# Nanobody changes at a glutathione S-transferase interface

The starting design is a 112-residue nanobody that sits against a loop of glutathione S-transferase, the target, and reaches the helices nearby.

Target: MNNEHLKLYTDSQFLSPYAFTVFVGLHEKEIPFEIDTINLAQQGQFEKSYLEKSLTAKVPVLEHNDFALSESSAILEYLEELYPNTPIYPTDIQARARARQIQAWLRSDLVALRTERPTDVIFIQPNSTPLSEEGQKAAEKLFFVAEKLLAPYAEFLFGSWSIVDAELALMLQRLIRNGDAVPERLKNYVLQQWQRPSVQKWLALRHN

Starting design: EVQLVESGGGLVQAGGSLRLSCVASGISIRDSSMAWYRQPPGNERDWVATIQGGSTKYADSVKGRFTVSRDNAKNTLYLQMNSLEPEDTATYYCWDSVRLIWGQGTLVTVSS

Predicted starting complex, target first:
């Protein structure tokens, strides 16, 4: 235990949705870790020492002793294998496959929405520009899929909380925090997710 | 192979009770959010109740009269229906959030 050293590299403004999910996962597993920041506005991700750790010049990176790993979904799976007693994925094989499907989808699709409603709208201030036609279509797709996955009044996507509840909630917050129209049942779902202590700890980082 | 099978429907007089079962086969319901829906004759499907972990939620029309529960060891979801009214006449379906599947339904007819 004295030789366990975990460090999470995140952006200095705490805006990365991918650093967010790793941070939440670490806290849900109650794993001690340190935080270091990379100033993306000043191109800190291209400094030699960070490039050697990240390989891809992106946040997050998890450093576990002398092992550095990038890609938030790979990091979360690594943590699940290393600390299996406090799972952040469902244990049922098909539920876990669905969780991974949602994770992959949120990282690969909805490009217009993610561009027009960056995480700045969640953590800094709203953007008054209306969504484009493409942004609106992406939002409607997000609502359709989320409503297909959630029974009315469900608190979680599956039988209990999983990391994808935090990730889906963040995607919806891009619209909710901006004051865009969102179905009421999805707002209620997100409100419950956003009140989790692990999520609230991320939000508190910006005061430092 | 992977199925949800409802049972326990039938004819009952107003004020009576029935207990519906939904047996899952080929899958575990432990990690699912499960729900009951119903489709009255000639009408659209309506949400009835949701169970997730130890939490339950009900439509206003059934609150206080219906209770959803589950037995993970038997892989079975239940709906206890009390104080039945003719308006409760419908085909009842269970639904699973992981597989996004429906059962075949069980008919409940409440006579006045």
């Amino acid at each position: 235990m004295n030789n366990e050293h975990l460090k999470l590299y995140t952006d200095s403004q705490f805006l990365s949705p991918y650093a967010f999910t790793v941070f939440v996962g670490l806290h849900e597993k109650e794993i001690p870790f340190e935080i270091d920041t990379i100033n993306l506005a000043q191109q800190g991700q291209f400094e030699k020492s960070y490039l050697e750790k990240s390989l891809t010049a992106k946040v997050p990176v998890l450093e576990h002793n002398d092992f550095a790993l990038s890609e938030s979904s790979a990091i979360l799976e690594y943590l699940e294998e290393l600390y299996p007693n406090t799972p952040i994925y469902p244990t049922d094989i098909q539920a876990r496959a669905r969780a991974r499907q949602i994770q992959a989808w949120l990282r690969s699709d909805l490009v217009a929405l993610r561009t027009e409603r960056p995480t700045d709208v969640i953590f800094i201030q709203p953007n008054s520009t209306p969504l484009s036609e493409e942004g609106q279509k992406a939002a409607e797709k997000l609502f359709f899929v989320a409503e297909k996955l959630l029974a009315p009044y469900a608190e979680f996507l599956f039988g209990s909380w999983s990391i994808v509840d935090a990730e889906l909630a963040l995607m919806l917050q891009r619209l909710i925090r901006n004051g865009d129209a969102v179905p009421e049942r999805l707002k209620n779902y997100v409100l419950q997710q956003w009140q989790r202590p692990s999520v609230q700890k991320w939000l508190a980082l910006r005061h430092n | 192979e992977v199925q949800l099978v409802e049972s326990g429907g039938g004819l009952v007089q107003a004020g009576g009770s029935l207990r519906l079962s939904c047996v899952a086969s080929g899958i575990s319901i432990r990690d699912s959010s499960m729900a009951w829906y119903r489709q009255p004759p000639g009408n659209e499907r309506d949400w009835v109740a949701t169970i997730q972990g130890g939490s339950t939620k009900y439509a206003d029309s059934v609150k206080g009269r219906f209770t959803v529960s589950r037995d993970n060891a038997k892989n079975t979801l239940y709906l206890q229906m009390n104080s039945l009214e003719p308006e409760d006449t419908a085909t009842y379906y269970c639904w699973d959030s992981v597989r996004l599947i429906w059962g075949q339904g069980t008919l409940v007819t409440v006579s006045s």

Numbering is sequential along each chain, rather than following an antibody scheme. All structures and outcomes here are computer predictions, with no laboratory measurement behind them.

The binder's CDR2 lies along the target loop from Ala151 to Gly159, hydrogen bonding to its backbone, while framework residue Trp47 rests against target Pro152 and Tyr153. CDR1 meets target Thr91, Asp92 and Gly159, and CDR3 reaches helical residues including Gln94, Ala95 and Leu149. Each mutant is made from, and compared with, the reference: the best design so far, initially the starting one.

Mutant 1. Aspartate 31 in CDR1 changes to methionine. The aspartate hydrogen bonds to target Thr91 and the Asp92 backbone. The ranking hardly moves. Met31 gives up those bonds but still touches Asp92 and keeps a backbone-to-backbone bond with target Gly159, so the acidic side chain seems dispensable.

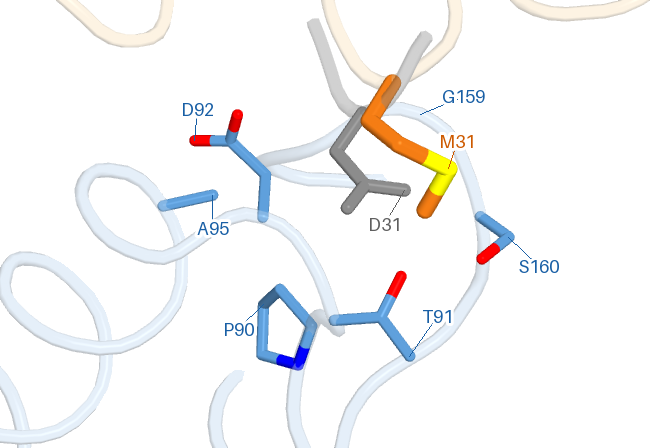
Aspartate 31 to methionine near Thr91, Asp92 and Gly159, with the old side chain gray, the new one orange and target residues blue. Dashes in these pictures mark polar contacts in a single prediction; the discussion ignores those that don't recur across predictions.

Mutant 2. Threonine 50 in CDR2, which touches target Ala151 and hydrogen bonds to the Pro152 backbone, changes to phenylalanine. This mutant ranks lower. The ring lies against target Tyr153 and Ala154 instead, and binder Gln52 loses touch with Ala154, suggesting that the bulk crowds its neighbor.

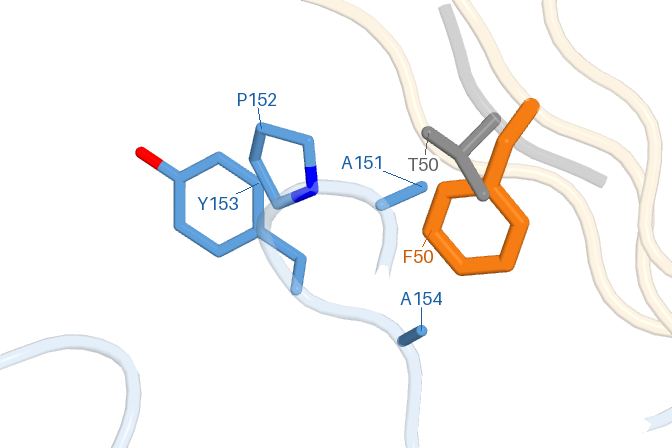
Threonine 50 to phenylalanine beside target Ala151, Pro152, Tyr153 and Ala154.

Mutant 3. Glutamine 52 in CDR2 changes to leucine. The glutamine fits against target Ala154, Phe156 and Gly159 and hydrogen bonds to the backbone of Glu155, Phe156 and Phe158. The modelled interface deteriorates sharply. Leucine occupies much the same place but cannot form those bonds, probably leaving polar backbone groups covered and unpartnered.

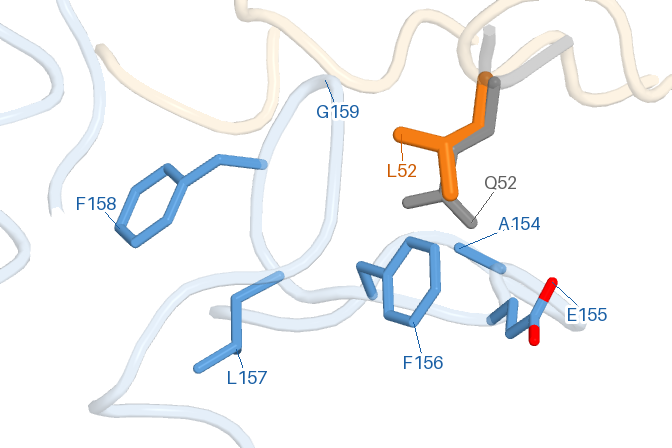
Glutamine 52 to leucine against the target loop from Ala154 to Gly159.

Mutant 4. Glutamine 52, with its bonds to the target backbone, changes to arginine. The result is a far poorer predicted binder. No reliable placement emerges, so the new contacts are unknown. Arginine can donate hydrogen bonds, but may be too long for this space.

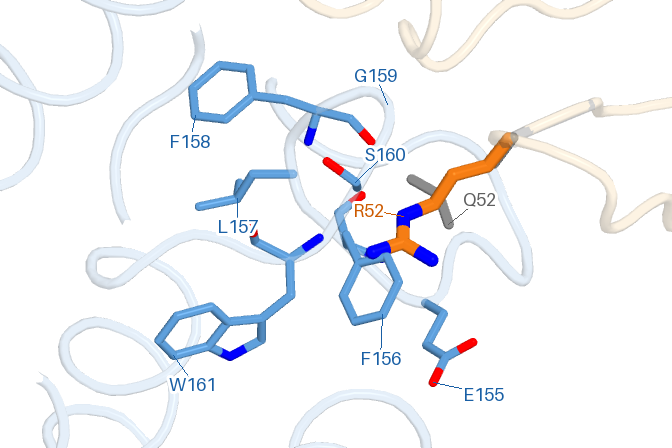
Glutamine 52 to arginine, laid onto the reference pose near target Glu155 to Trp161.

Mutant 5. Glutamine 52, the binder's link to the backbone of target Glu155, Phe156 and Phe158, changes to aspartate. Predicted affinity is about the same. Asp52 bonds to the backbone of Glu155, Phe156 and Gly159, and binder Ser33 adds backbone bonds nearby, although Asp31 loses its bond to Gly159. The rearranged polar network apparently stands in for the original.

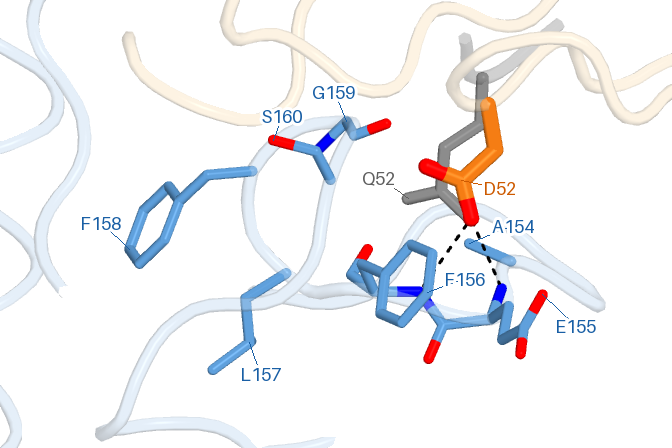
Glutamine 52 to aspartate alongside target Ala154 to Ser160.

Mutant 6. Glutamine 52 changes to isoleucine at the same site on the target's Ala154 to Gly159 stretch. It ranks far lower, and the binder cannot be positioned with confidence. As with leucine, a hydrocarbon side chain offers the target backbone no hydrogen bonds, which is the likely cause.

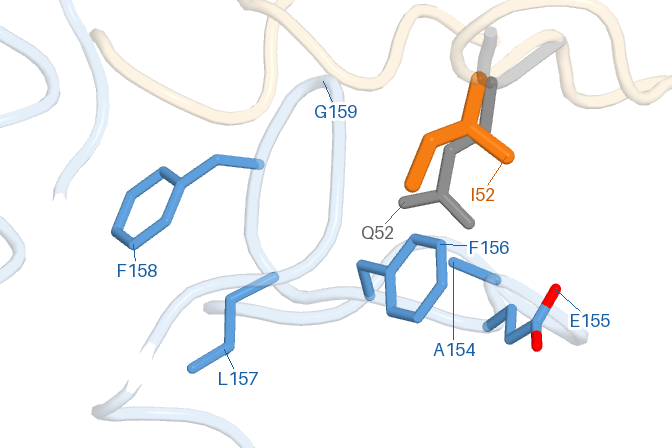
Glutamine 52 to isoleucine next to target Ala154 to Gly159.

Mutant 7. Leucine 100 in CDR3, which leans on target Leu149, changes to aspartate. The change is expected neither to help nor to hurt. Asp100 only grazes target Lys148, so the leucine-to-leucine contact appears to contribute little.

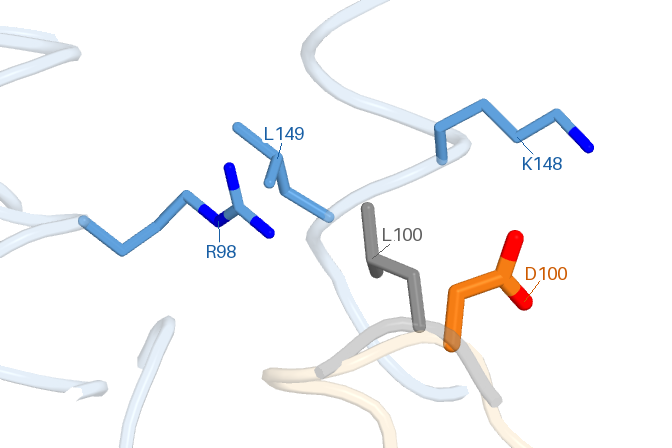
Leucine 100 to aspartate near target Arg98, Lys148 and Leu149.

Mutant 8. Serine 33 in CDR1 changes to isoleucine. The serine lightly brushes target Ala151, Ala154 and Leu157 to Gly159. A large drop in affinity is predicted. Ile33 presses against Ala151 and Phe158, while binder Asp31 and Ser97 lose bonds to the target backbone. Those losses also occur in neutral mutants, so excess bulk in a tight space is the more plausible reason.

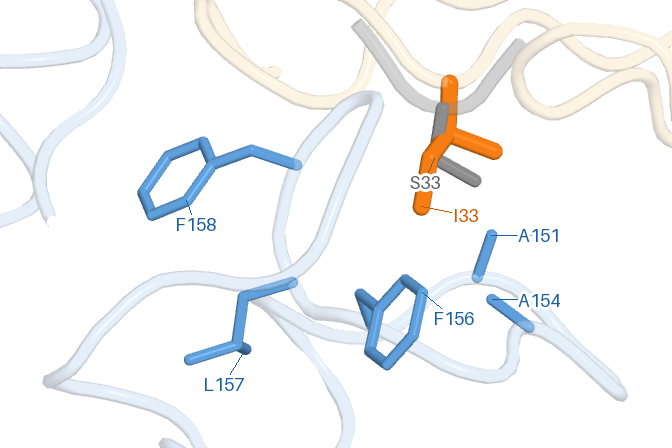
Serine 33 to isoleucine among target Ala151, Ala154 and Phe156 to Phe158.

Mutant 9. Three changes come together: alanine 35 to tyrosine in CDR1, threonine 50 to leucine, and arginine 99 to phenylalanine in CDR3. Ala35 skims target Ala151, Thr50 contacts Ala151 and Pro152, and Arg99 forms a salt bridge with target Asp92 and a hydrogen bond with Gln94. The combination is expected to hurt badly. It yields no dependable model of the complex. Crowding around Ala151 is possible, but no single change can be blamed.

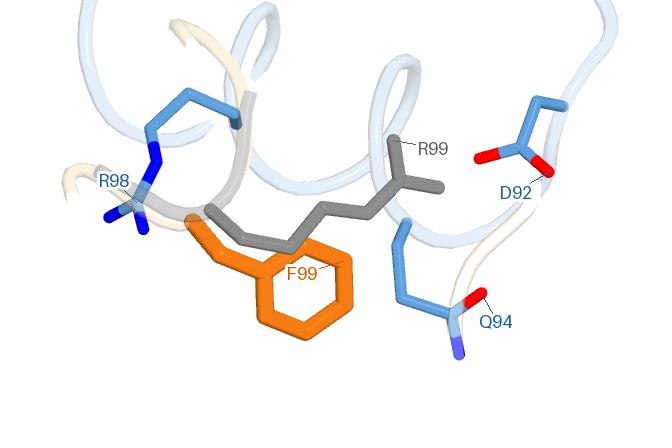
Arginine 99 to phenylalanine, one of the three changes, with target Asp92, Gln94 and Arg98.

Mutant 10. Serine 32 in CDR1, in faint contact with target Phe158 and Gly159, changes to threonine. The mutant ranks level with the reference. Thr32 just reaches Gly159, and its extra methyl group seems to find little to engage.

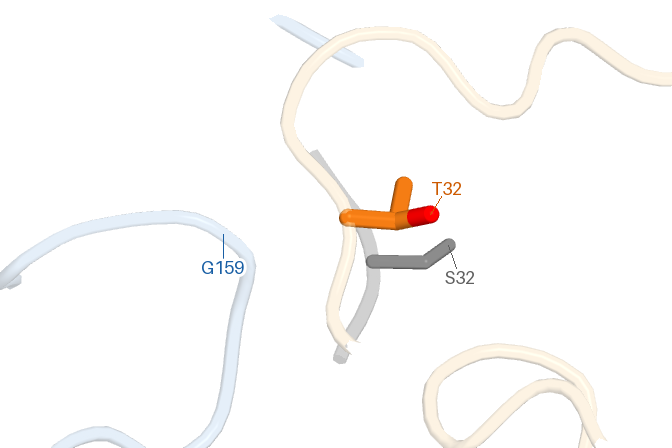
Serine 32 to threonine beside target Gly159.

Mutant 11. Serine 33, loosely surrounded by target Ala151, Ala154 and Leu157 to Gly159, changes to alanine. The modelled interface improves, and this mutant becomes the reference. Ala33 has the same light contacts, so they do not explain the gain. Perhaps a methyl group suits this largely nonpolar niche better than a hydroxyl does, while avoiding the bulk of isoleucine.

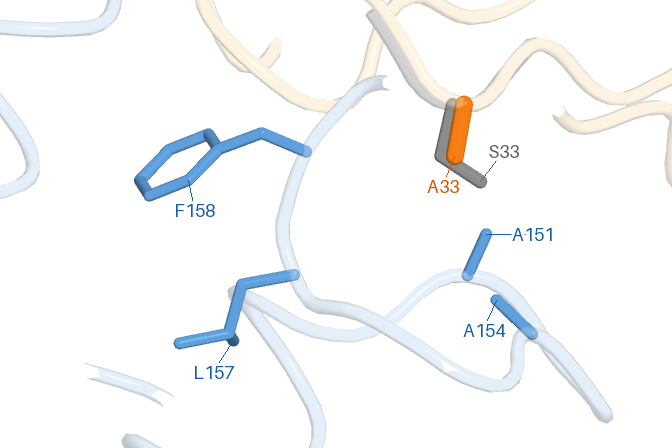
Serine 33 to alanine near target Ala151, Ala154, Leu157 and Phe158.

Mutant 12. Valine 98 in CDR3 changes to phenylalanine. The valine nestles against target Gln94, Ala95 and Phe158, and its backbone bonds to target Arg98. This is a poorer predicted binder. Phe98 keeps most of these contacts but loses Gln94, and binder Ser97 loses its bond to the target's Leu157 backbone. The ring probably fits between helix and loop less well than compact valine.

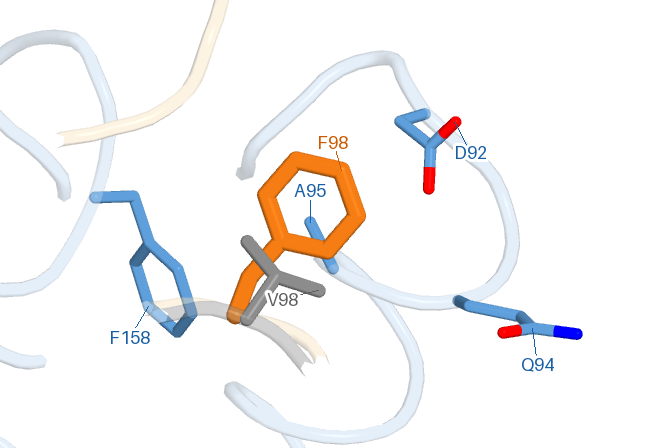
Valine 98 to phenylalanine with target Asp92, Gln94, Ala95 and Phe158.

Mutant 13. Arginine 99, which pairs with target Asp92 and lies against Gln94 with a hydrogen bond, changes to lysine. The change is expected to reduce affinity. Lys99 retains the Gln94 contacts but not the salt bridge, which may leave its positive charge at the interface without a partner.

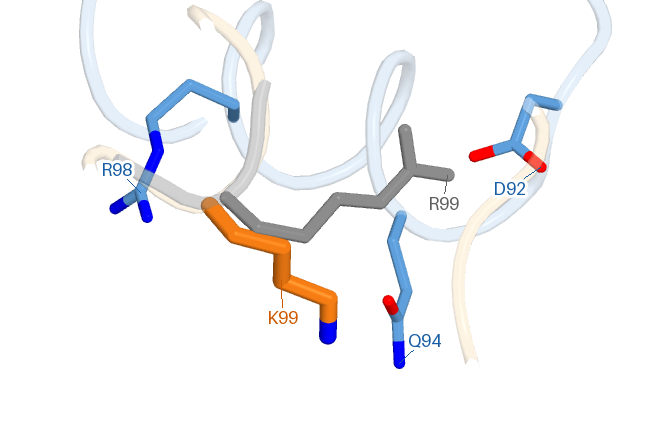
Arginine 99 to lysine facing target Asp92, Gln94 and Arg98.

Mutant 14. This mutant combines threonine 50 to valine, glutamine 52 to serine and arginine 99 to phenylalanine. In the reference, Thr50 bonds to the target's Pro152 backbone, Gln52 to the backbone of Glu155, Phe156 and Phe158, and Arg99 to Asp92 and Gln94. The mutant ranks higher, and all three changes carry forward into the new reference. Val50 sits against target Ala151 and Ala154, Ser52 keeps the bonds to Phe156 and Phe158, and Phe99 rests on Gln94. Binder Ala33, Gly53 and Ser55 gain contacts with target Phe158, Gly159 and Glu155, respectively. The smaller serine may let the loops settle closer, but the credit belongs to the set.

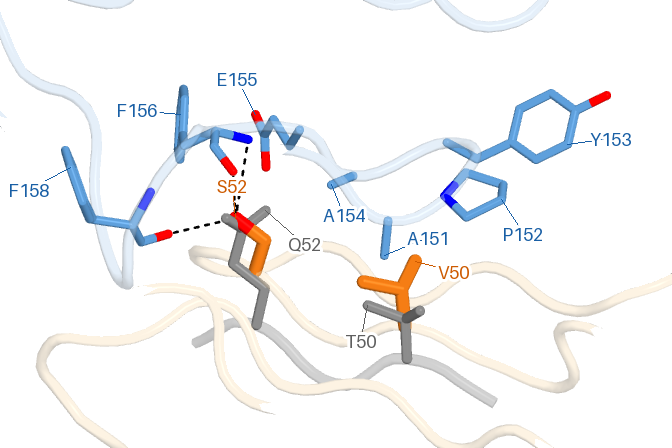
Glutamine 52 to serine and threonine 50 to valine along target Ala151 to Phe156 and Phe158.

Mutant 15. Serine 52, bonded to the backbone of target Phe156 and Phe158, changes to aspartate. The mutant is expected to bind far more weakly. Asp52 bonds to the backbone of Glu155 and Phe156, but its charge lies close to that of Glu155, and binder Ser55 loses contact there. Repulsion is a likely contributor. Aspartate is tolerated in mutant 5, where it shows no such encounter, replaces glutamine and has binder Ser33 bonding alongside, so context evidently matters.

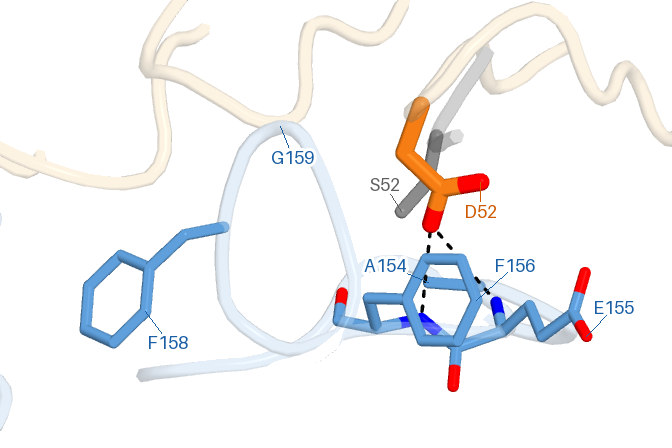
Serine 52 to aspartate near target Ala154, Glu155, Phe156, Phe158 and Gly159.

Mutant 16. Phenylalanine 99, resting on target Gln94, changes to serine. The modelled interface is about as good as before. Ser99 makes only glancing contact with target Arg98, while binder Asp31 regains bonds to target Thr91. The ring appears unnecessary, which hints that the gain in mutant 14 owes more to its CDR2 changes.

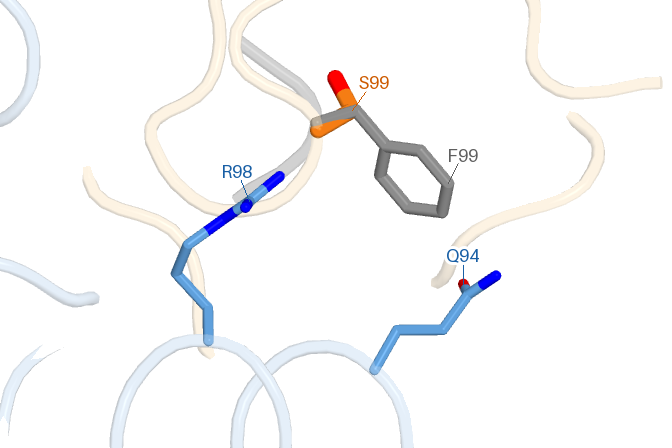
Phenylalanine 99 to serine by target Gln94 and Arg98.

Mutant 17. The changes are valine 50 to threonine, serine 52 to glutamine and phenylalanine 99 to glutamine. Val50 touches target Ala151 and Ala154, Ser52 bonds to the Phe156 and Phe158 backbone, and Phe99 touches Gln94. Together they rank lower. Thr50 and Gln52 recover their original hydrogen bonds and Gln99 bonds to Gln94, but binder Ala33 and Ser55 lose contact with target Phe158 and Glu155. A close fit may matter more than extra hydrogen bonds, though the changes are not separated.

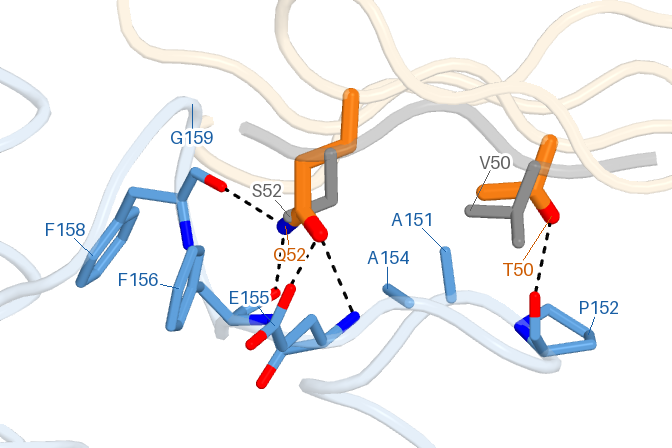
Serine 52 to glutamine and valine 50 to threonine with target Ala151, Pro152, Glu155, Phe156 and Phe158.

Mutant 18. Serine 32 to leucine and alanine 33 to leucine join valine 98 to phenylalanine. All three original residues border target Phe158, Ser32 only faintly, and Val98 also meets Gln94, Ala95 and Arg98. The modelled interface deteriorates greatly, with no trustworthy binding position. Overfilling the space around Phe158 would agree with mutants 8 and 12, although each change's share is unknown.

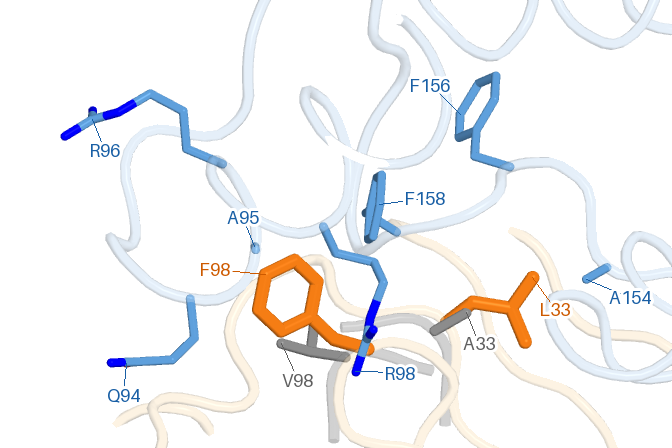
Valine 98 to phenylalanine and alanine 33 to leucine, laid onto the reference pose near target Gln94, Ala95, Ala154 and Phe158.

The best design overall is mutant 14, carrying serine 33 to alanine, threonine 50 to valine, glutamine 52 to serine and arginine 99 to phenylalanine. It ranks far higher than the starting design, and its interface is predicted with confidence.

Final design: EVQLVESGGGLVQAGGSLRLSCVASGISIRDSAMAWYRQPPGNERDWVAVISGGSTKYADSVKGRFTVSRDNAKNTLYLQMNSLEPEDTATYYCWDSVFLIWGQGTLVTVSS

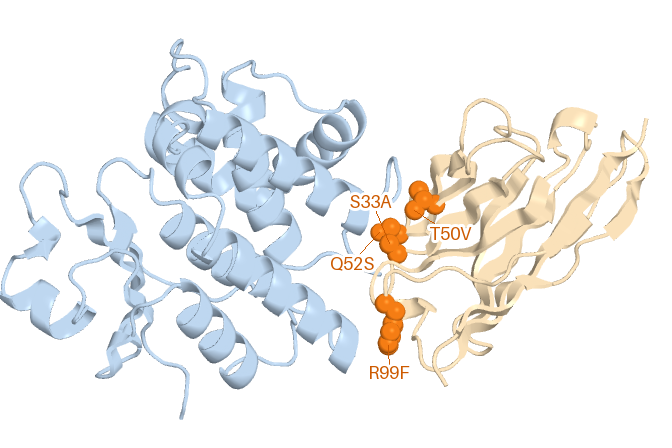
The whole final complex, with the target pale blue, the binder pale orange and side chains that differ from the start as orange spheres.

The predictions favor a binder that fits closely against the target's Ala151 to Gly159 loop and satisfies its backbone. Binder position 52 needs a polar side chain that hydrogen bonds there, with serine in the best combination. Position 33 favors alanine, and position 50 suits a modest side chain such as valine against the target's alanines. At position 98, valine is preferred to phenylalanine between the target's helix and Phe158. Binder Trp47, Gly53, Lys57, Trp95 and Ser97 also contact the loop, but their substitution is untested.

Positions 31 and 100 tolerate the replacements tried, as does 32 with threonine. Position 99 can do without its salt bridge and accepts phenylalanine or serine in the final setting, although lysine ranks below arginine in the earlier one. The predictions argue against bulk at 33, aromatic rings at 50 and 98, leucine, isoleucine or arginine at 52, and a negative charge held close to target Glu155.